# An antibody Fv against a DUF4360 domain-containing protein

The binder covers a surface of the DUF4360 domain-containing protein where strands meet loops. The strands present small side chains in one area and aromatic rings in another, while a neighbouring loop carries aspartates and threonines.

Target sequence: MAVLVATAAGLPLAATPSASASVDPPPDRDAMMIKIASVSGSGCPFGTAAVTVADDDKSFAVTYGDYTAQAGGASAPARSRKTCQLALKVYVPKNVTYGIISTDHRGYAFLQDGARATHSAGAYFHGQAREMTAHEVNGPYDSVWQFTDQSDLGEFLWKPCGQDPTFDISTELRVDKGGSDPSKANLIAMDATDGTMKTTYHLAWKACP

Starting antibody Fv: VH: EVQLVESGGGLVQPGGSLRLSCAASEFTSGFQILSWVRQAPGKGLEWVSVIFLGGRTSYADSVKGRFTISRDSSKNTLYLQMNSLRAEDTAVYYCARYDILTNEVYWGQGTLVTVSS VL: DIQMTQPPSPLFASVGDRVTITCRASQSVLFFLAWYQQKPGKAPKLLIYKTSNLQSGVPSRFSGSGSETEFTLTISSLQPDDFATYYCQQFHKVPYTFGQGTKVEIK

The predicted pose of the binder on its target:
Amino acid sequence: MAVLVATAAGLPLAATPSASASVDPPPDRDAMMIKIASVSGSGCPFGTAAVTVADDDKSFAVTYGDYTAQAGGASAPARSRKTCQLALKVYVPKNVTYGIISTDHRGYAFLQDGARATHSAGAYFHGQAREMTAHEVNGPYDSVWQFTDQSDLGEFLWKPCGQDPTFDISTELRVDKGGSDPSKANLIAMDATDGTMKTTYHLAWKACP
Amino acid sequence: EVQLVESGGGLVQPGGSLRLSCAASEFTSGFQILSWVRQAPGKGLEWVSVIFLGGRTSYADSVKGRFTISRDSSKNTLYLQMNSLRAEDTAVYYCARYDILTNEVYWGQGTLVTVSS
Amino acid sequence: DIQMTQPPSPLFASVGDRVTITCRASQSVLFFLAWYQQKPGKAPKLLIYKTSNLQSGVPSRFSGSGSETEFTLTISSLQPDDFATYYCQQFHKVPYTFGQGTKVEIK
């Protein structure tokens, strides 16, 4: 008897998701290894992104070392939009595959009254349709933010068995000073100097034929 | 040019308290991660505490429960409240500020804390 | 806690030498590693942030490299001003531990 409760920053009503333990547990041994095959974008200069696989192979995380967008004050307009495109080579045994069941994005924002920031993200296996999800933070704001993107099991895509596509990640951070005091700075960041600032990709596993 | 000045060090008996301050000489951006680091006489550097953007704090195990890091953004000042001081807390205490926009780190010149009977 | 290990002091060198100082972490710190220089009676000075990023005002003869558990600070041509103690520090997981320091001394 277990009730799965999806919660945000408040106390939402309990939801009864229909998805049950239809996913397999991770393989018995260290099954997953990930390398960054390519990096581009103003938000992840070379050498500033890293990937870590969880010990239980139930997730992996991407950390960004220099991913900050800003607007207002003396900030140049080009700094108000930062992007990052990563292509990951993900190695798993041939008898299993995986998919992304949910993604947690965590960062920091500092926004004046009248300003806003947006985090946009999409992730897909190379060759599949790309979809971006956006979340907005409105000023005044001076705190950590966290956004969770959840997929229904029947609707998310598995890595195709027998193929080795890259796992492609696209993100954007954007700040708009709007009607805020133009002399004051605004920012949104995923800078992992605070070690809690990262994106975590939660995995589902299944057998390949 | 930003200069950091620590103050509040001195001689104190075991079990006593001190409050250290670290002030910047001029305005800095508001996007700084702030730290205390100490160095016992003749020893290496030891991280003490950090306050992150958004106000989350963390402490070395050796000081947890006795020391409290805080900041006053209106005065551009970082504090370290040190209670239940012990002889092993004797050190020069440095404040350090990391600016996430410029990737610059500034250190103060340090303030000596001596815990002795 | 993540232990950071540096070569024992002293490291003897002459002006003009290429000097390398290694730093090994007991577990991965990804790229979250800094290098500091300290002279007697002075505060530490940041040289390298996030493994390889040279701080403003630091001479270009200093460079950093590595990842995960193995890191190197390199001084391409040692100058008289470079005789000092060098510390690495990881800032991946609290506590943000330092190496024990490596003192570079004149040969």

Binder residues carry H: or L: for the heavy or light chain, and target residues have no prefix. Numbering is sequential along each chain, not by an antibody scheme. All structures and outcomes here are computed predictions, and none has been measured.

At the start, H:F31 lies against F110, A185 and L187, and H:L53 against Y108. H:I33, H:Y98, L:F32 and L:F91 gather around T193, flanked by salt bridges from L:K50 to D191 and H:R56 to D194. Each variant is made from, and compared with, the best design so far, called the working design.

## The heavy-chain loops and the surface around Y108

Variant 1 combines H:L53→F, H:G54→P and L:K50→V, and scores far below the starting design. No reliable pose emerges. Valine cannot keep the lysine's salt bridge to D191 or its hydrogen bond to the G65 backbone, but the CDR-H2 changes beside Y108 could equally be responsible.

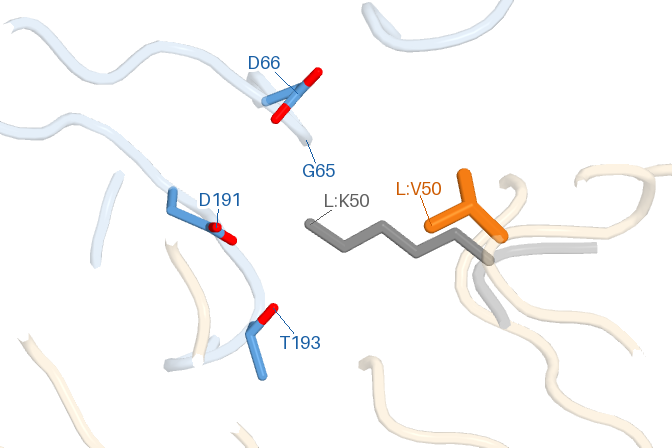
L:K50→V is laid onto the earlier pose, with the old side chain gray, the new one orange, and target residues G65, D66, D191 and T193 blue. These views use one predicted model apiece and draw its polar contacts as dashes; the text follows the consensus of the predictions, so the two can differ.

Variant 2, H:L53→V alone, is predicted to bind far worse. Leucine rests on the Y108 ring, which the shorter, β-branched valine may not reach. Without a dependable model of the complex, this remains an inference.

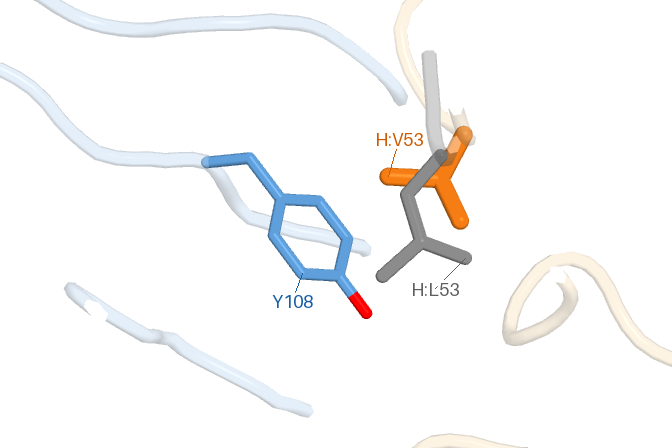
H:L53→V is shown beside Y108.

Variant 3, H:N103→T in CDR-H3, scores level with the working design and is not kept. Both small polar side chains merely graze D66. Elsewhere, H:L101 gains contact with L187 while L:F91 loses T193.

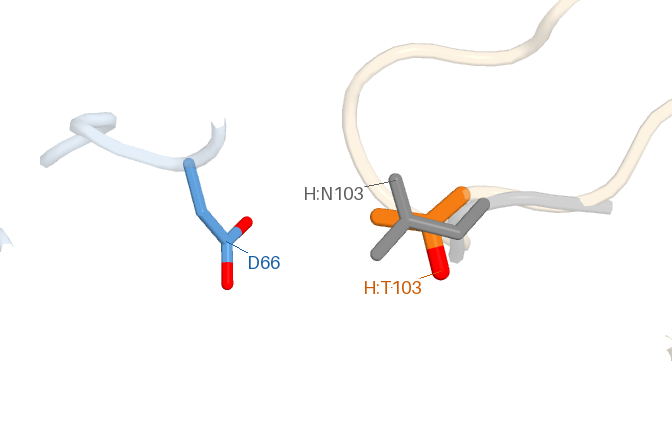
H:N103→T is shown beside D66.

Variant 4, H:G54→R, is far inferior by the score. Glycine only skims Y108 and D142, and the arginine variant cannot be placed with confidence. Although D142 offers an opposite charge, this spot may need glycine's small size or backbone freedom.

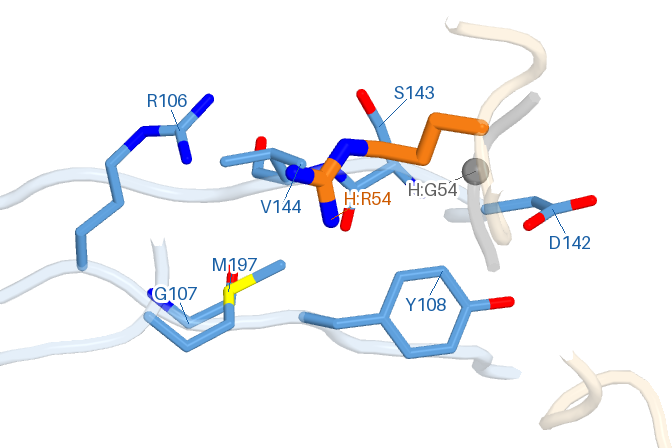
H:G54→R is laid onto the earlier pose near R106, Y108, D142 and V144.

## CDR-H1 and the patch at F110 and L187

Variant 5, H:F31→L, scores below the working design. Leucine retains F110 and L187 but gives up A185, so it appears to cover less of this nonpolar patch without gaining anything in return.

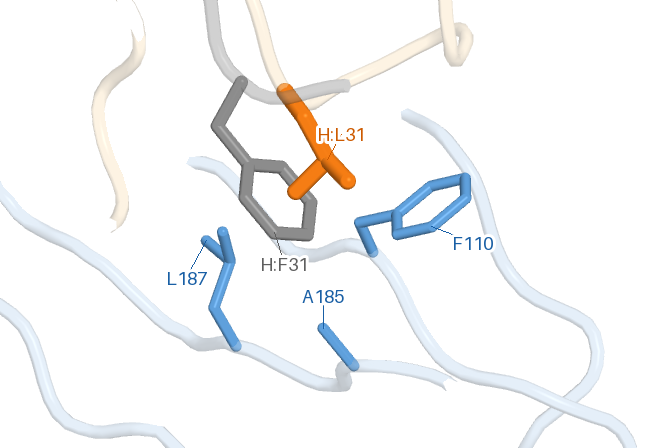
H:F31→L is shown with F110, A185 and L187.

Variant 6, H:F31→P, is predicted to bind better and becomes the working design. Proline also keeps F110 and L187 and gives up A185, but it adds Y108. Meanwhile H:L101 settles against A185 and L187, and H:Y98 leaves T193. The compact ring may fit against the aromatic pair while making room for CDR-H3, suggesting that shape matters more here than bulk.

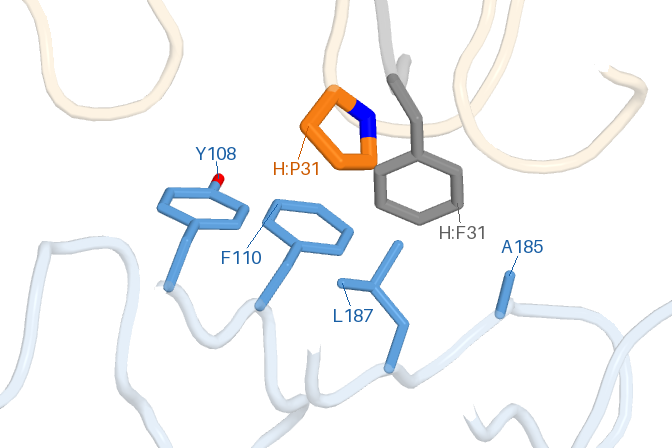
H:F31→P is shown with Y108, F110, A185 and L187.

Variant 7 pairs H:I100→L with L:H92→N and scores about the same, so neither is retained. Leucine presses on Y108 and L187, where isoleucine makes only glancing contacts. Asparagine brushes G195, whereas histidine has no stable partner. The pose shifts and L:F31 reaches T63, yet the added contacts bring no predicted benefit.

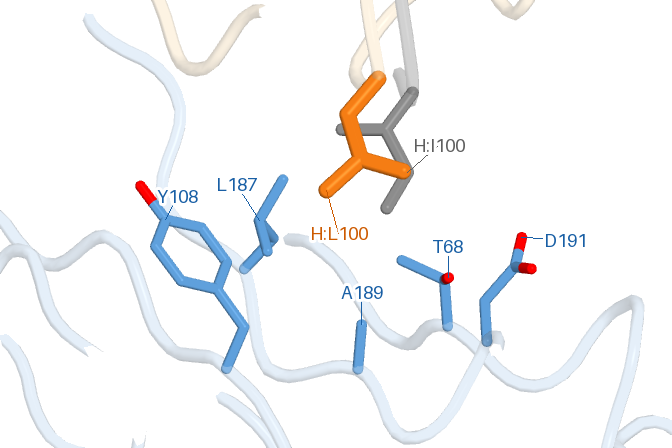
H:I100→L is shown among T68, Y108, L187, A189 and D191.

## CDR-L1 and the strands at A50 and T63

Variant 8, L:L30→I, leaves the score essentially unchanged and is set aside. Isoleucine keeps leucine's contact with A50 and adds T48 and T63. Either aliphatic shape seems acceptable here.

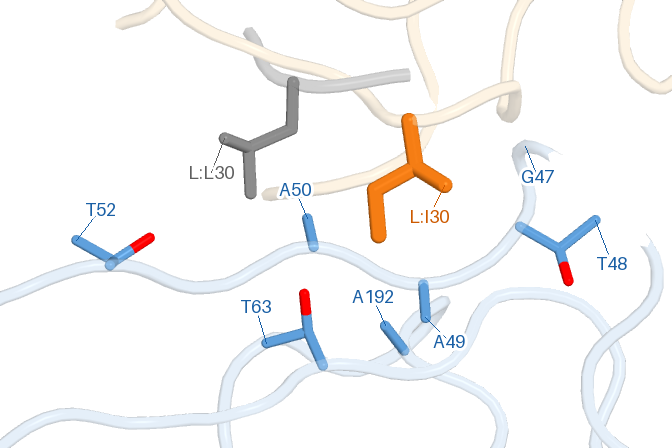
L:L30→I is shown near T48, A50, T52 and T63.

Variant 9, H:P31→A with L:F31→D, scores far below the working design. It yields no trustworthy pose. L:F31 ordinarily covers T48, A49, A50 and G65, where a charged aspartate would probably be costly to bury. The proline's packing is removed too, so the blame cannot be divided.

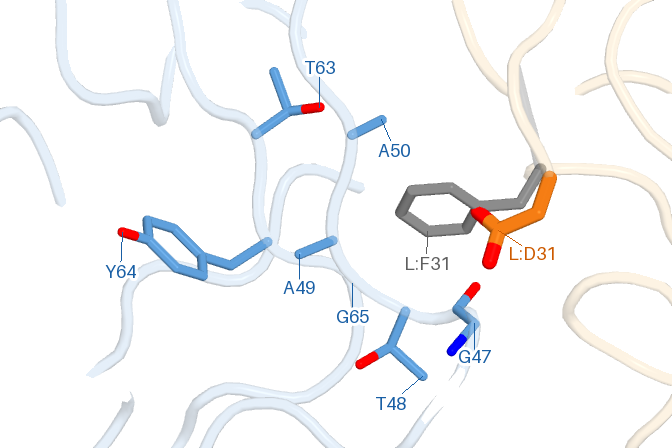
L:F31→D is laid onto the earlier pose near T48, A49, A50 and G65.

Variant 10, H:P31→A with L:F32→Y, is predicted to bind worse. In a shifted pose, alanine scarcely reaches the proline's partners Y108, F110 and L187, while tyrosine keeps A192 and adds G65. The loosened heavy-chain packing is a plausible cause, although the new hydroxyl may also carry a cost.

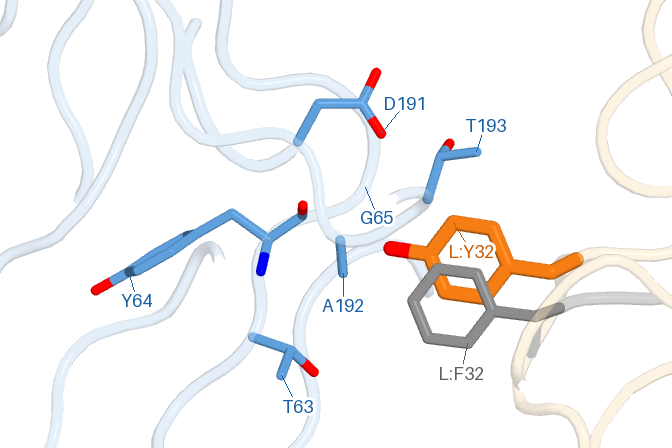
L:F32→Y is shown near T63, G65, A192 and T193.

## Around the loop from D191 to T196

Variant 11 joins H:G54→I to H:R56→N and is far inferior by the score. No convincing pose is found. Neutral asparagine cannot reproduce the salt bridge to D194, and isoleucine adds bulk beside Y108. The result echoes the earlier replacements of H:G54, but either substitution could contribute.

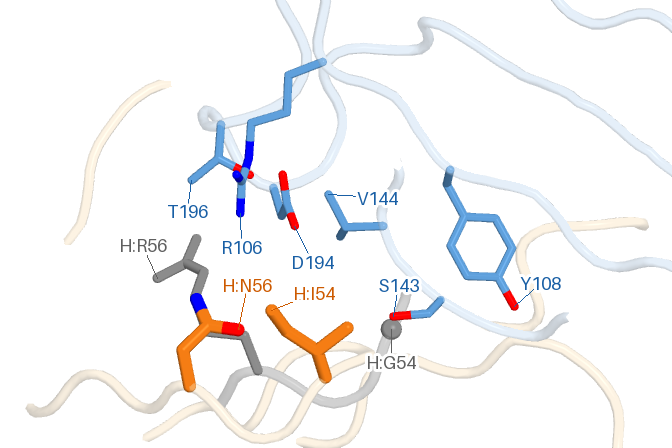
H:G54→I and H:R56→N are shown near Y108, V144, D194 and T196.

Variant 12, H:P31→F with L:F91→H, scores below the working design. The restored phenylalanine trades Y108 for A185, H:L101 loses A185, and H:Y98 returns to T193, largely undoing variant 6. That reversal may be explanation enough, though the more polar histidine also loses most of L:F91's contact with T193.

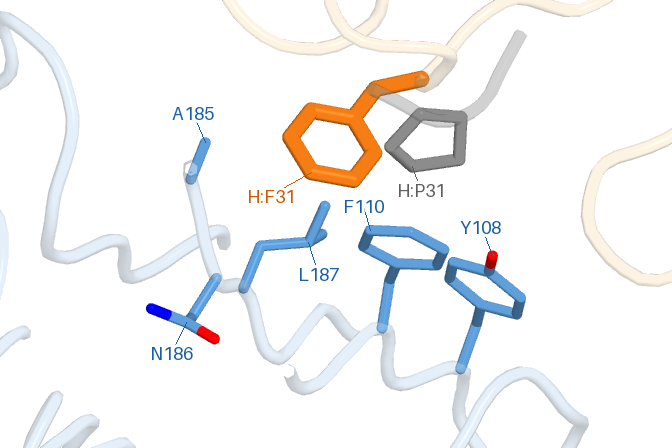
H:P31→F is shown with Y108, F110, A185 and L187.

Variant 13, H:F52→L with L:H92→N, scores above the working design, and both substitutions are carried forward. Leucine gives up the phenylalanine's contact with D194, while the previously unengaged light-chain position forms a backbone-to-backbone hydrogen bond with G195. As the pose shifts, L:F32 gains D194, L:L30 moves from A50 to T52, L:F31 moves from T48 to T63, and the H:R56 salt bridge opens.

The gain may come from a closer seating of the light chain on this loop. Asparagine cannot take sole credit, since its hydrogen bond uses the main chain and the same substitution brings no gain within variant 7.

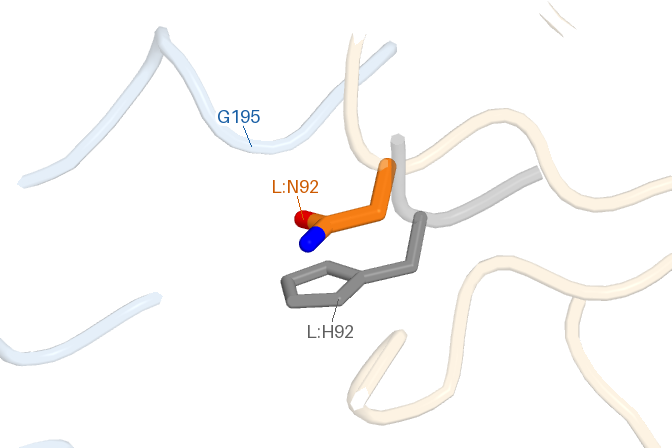
L:H92→N is shown beside G195.

Variant 14 combines L:L30→Y, L:F32→R and L:Y96→R, and is predicted to bind far worse. The new tyrosine meets A50 and hydrogen-bonds to T52, the leucine's former partner. L:F32 spans T63 and A192 through G195, whereas its replacement holds only A192, by packing and a bond to the backbone. L:R96 exchanges tyrosine's packing and hydrogen bond at D194 for a bond to the T193 backbone.

Elsewhere, L:F31 trades A50 and T63 for Y64, and L:K50 loses its bond to the A192 backbone. The new polar contacts, even with the H:R56 salt bridge restored, apparently cannot replace broad aromatic packing.

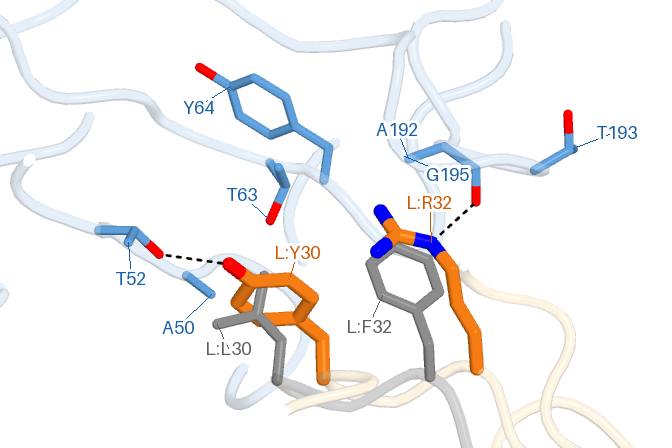
L:F32→R and L:L30→Y are shown near A50, T52, T63, A192 and T193.

Variant 15 combines H:T57→I, H:V105→S and L:L30→I, and is superior by the score, becoming the working design. Neither heavy-chain position has a lasting target contact before or after. L:I30 only skims A50, T52 and T63, where leucine rests on T52. Elsewhere, H:L53 gains T193 and H:R56 regains its salt bridge to D194. The substituted residues' own contacts do not explain the gain, which may be indirect.

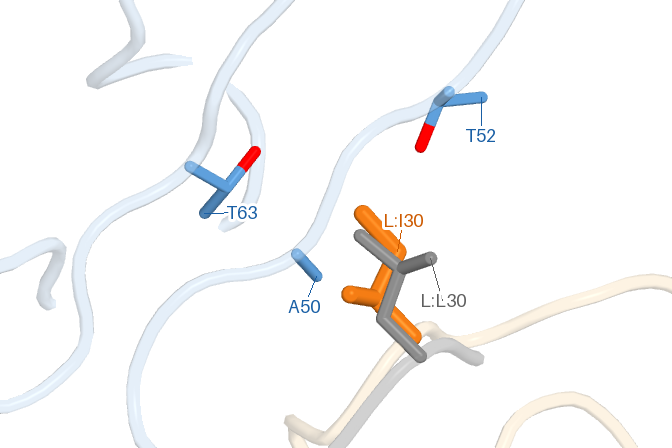
L:L30→I is shown with A50, T52 and T63.

## The CDR-H1 rim and the light-chain aromatics

Variant 16, H:G30→P, scores on a par with the working design and is not adopted. Glycine's faint contact with F110 disappears, suggesting that it contributes little.

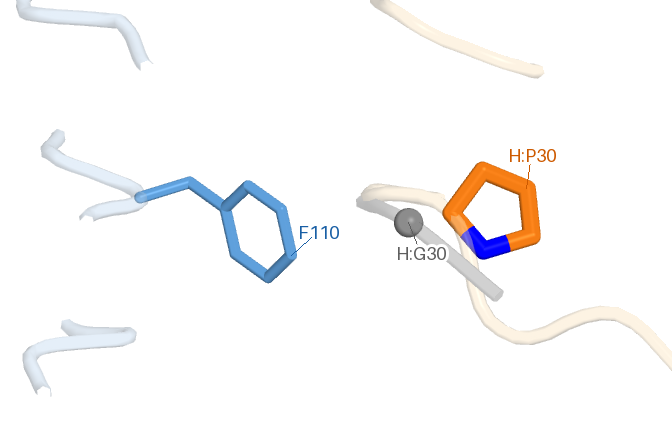
H:G30→P is shown near F110.

Variant 17, L:F32→Q with L:F91→Y, scores far below the working design. Like arginine before it, glutamine touches A192 and bonds to its backbone but abandons the rest of the ring's footprint. Tyrosine only grazes T193 and D194, where L:F91 sits against T193.

Nearby, H:L53 leaves T193, L:K50 loses its bond to A192, and L:Y96 switches its hydrogen bond from D194 to the T193 backbone. New contacts from H:L52 to D194 and L:F31 to T48 apparently do not compensate. Neither substitution is tested alone.

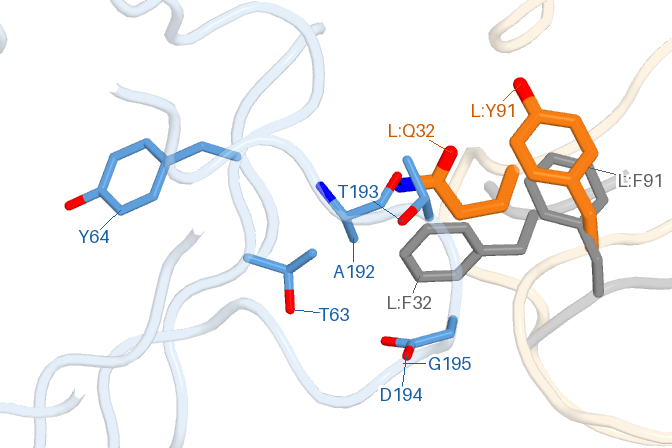
L:F32→Q and L:F91→Y are shown with T63 and A192 through G195.

## The interface as a whole

The best design overall is variant 15, which is predicted to bind far better than the start and has a confidently modelled interface. It carries H:F31→P, H:F52→L, H:T57→I, H:V105→S, L:L30→I and L:H92→N.

Final Fv: VH: EVQLVESGGGLVQPGGSLRLSCAASEFTSGPQILSWVRQAPGKGLEWVSVILLGGRISYADSVKGRFTISRDSSKNTLYLQMNSLRAEDTAVYYCARYDILTNESYWGQGTLVTVSS VL: DIQMTQPPSPLFASVGDRVTITCRASQSVIFFLAWYQQKPGKAPKLLIYKTSNLQSGVPSRFSGSGSETEFTLTISSLQPDDFATYYCQQFNKVPYTFGQGTKVEIK

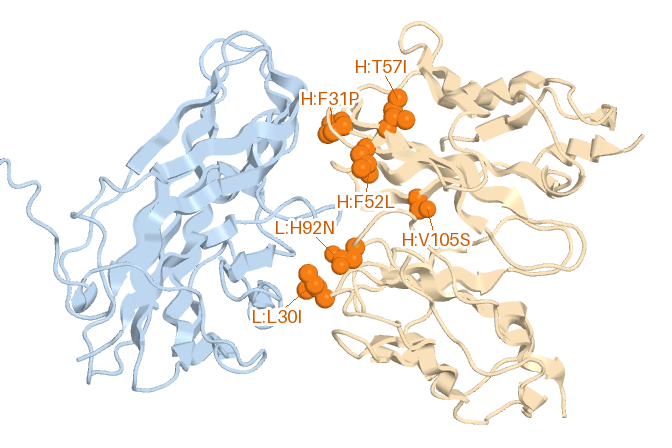
The final complex is shown with the target pale blue, the binder pale orange, and side chains that differ from the start as orange spheres.

The predictions favor a binder that surrounds the loop from A192 to T196 with nonpolar side chains and well-placed polar partners. Phenylalanine at L:32 lies along the loop, while L:F91, H:I33 and H:L53 enclose T193. H:R56 pairs with D194 and hydrogen-bonds to T196, L:Y96 bonds to D194, and L:K50 and the main chain of L:N92 engage the target's backbone.

On either side, they favor nonpolar shapes matched to the surface: an aromatic ring at L:31 over A50, T63 and G65, proline at H:31 against Y108 and F110, and leucines at H:53 against Y108 and at H:101 against A185 and L187. The proline is the only gain traced to a single substitution. H:30, H:103 and L:30 tolerate the single changes tried.

The predictions disfavor valine at H:53, bulk in place of H:G54, and charged or polar replacements for the light-chain aromatics, although that last lesson rests on combined substitutions. They do not reliably reward extra contacts, especially hydrogen bonds gained at the expense of aromatic packing.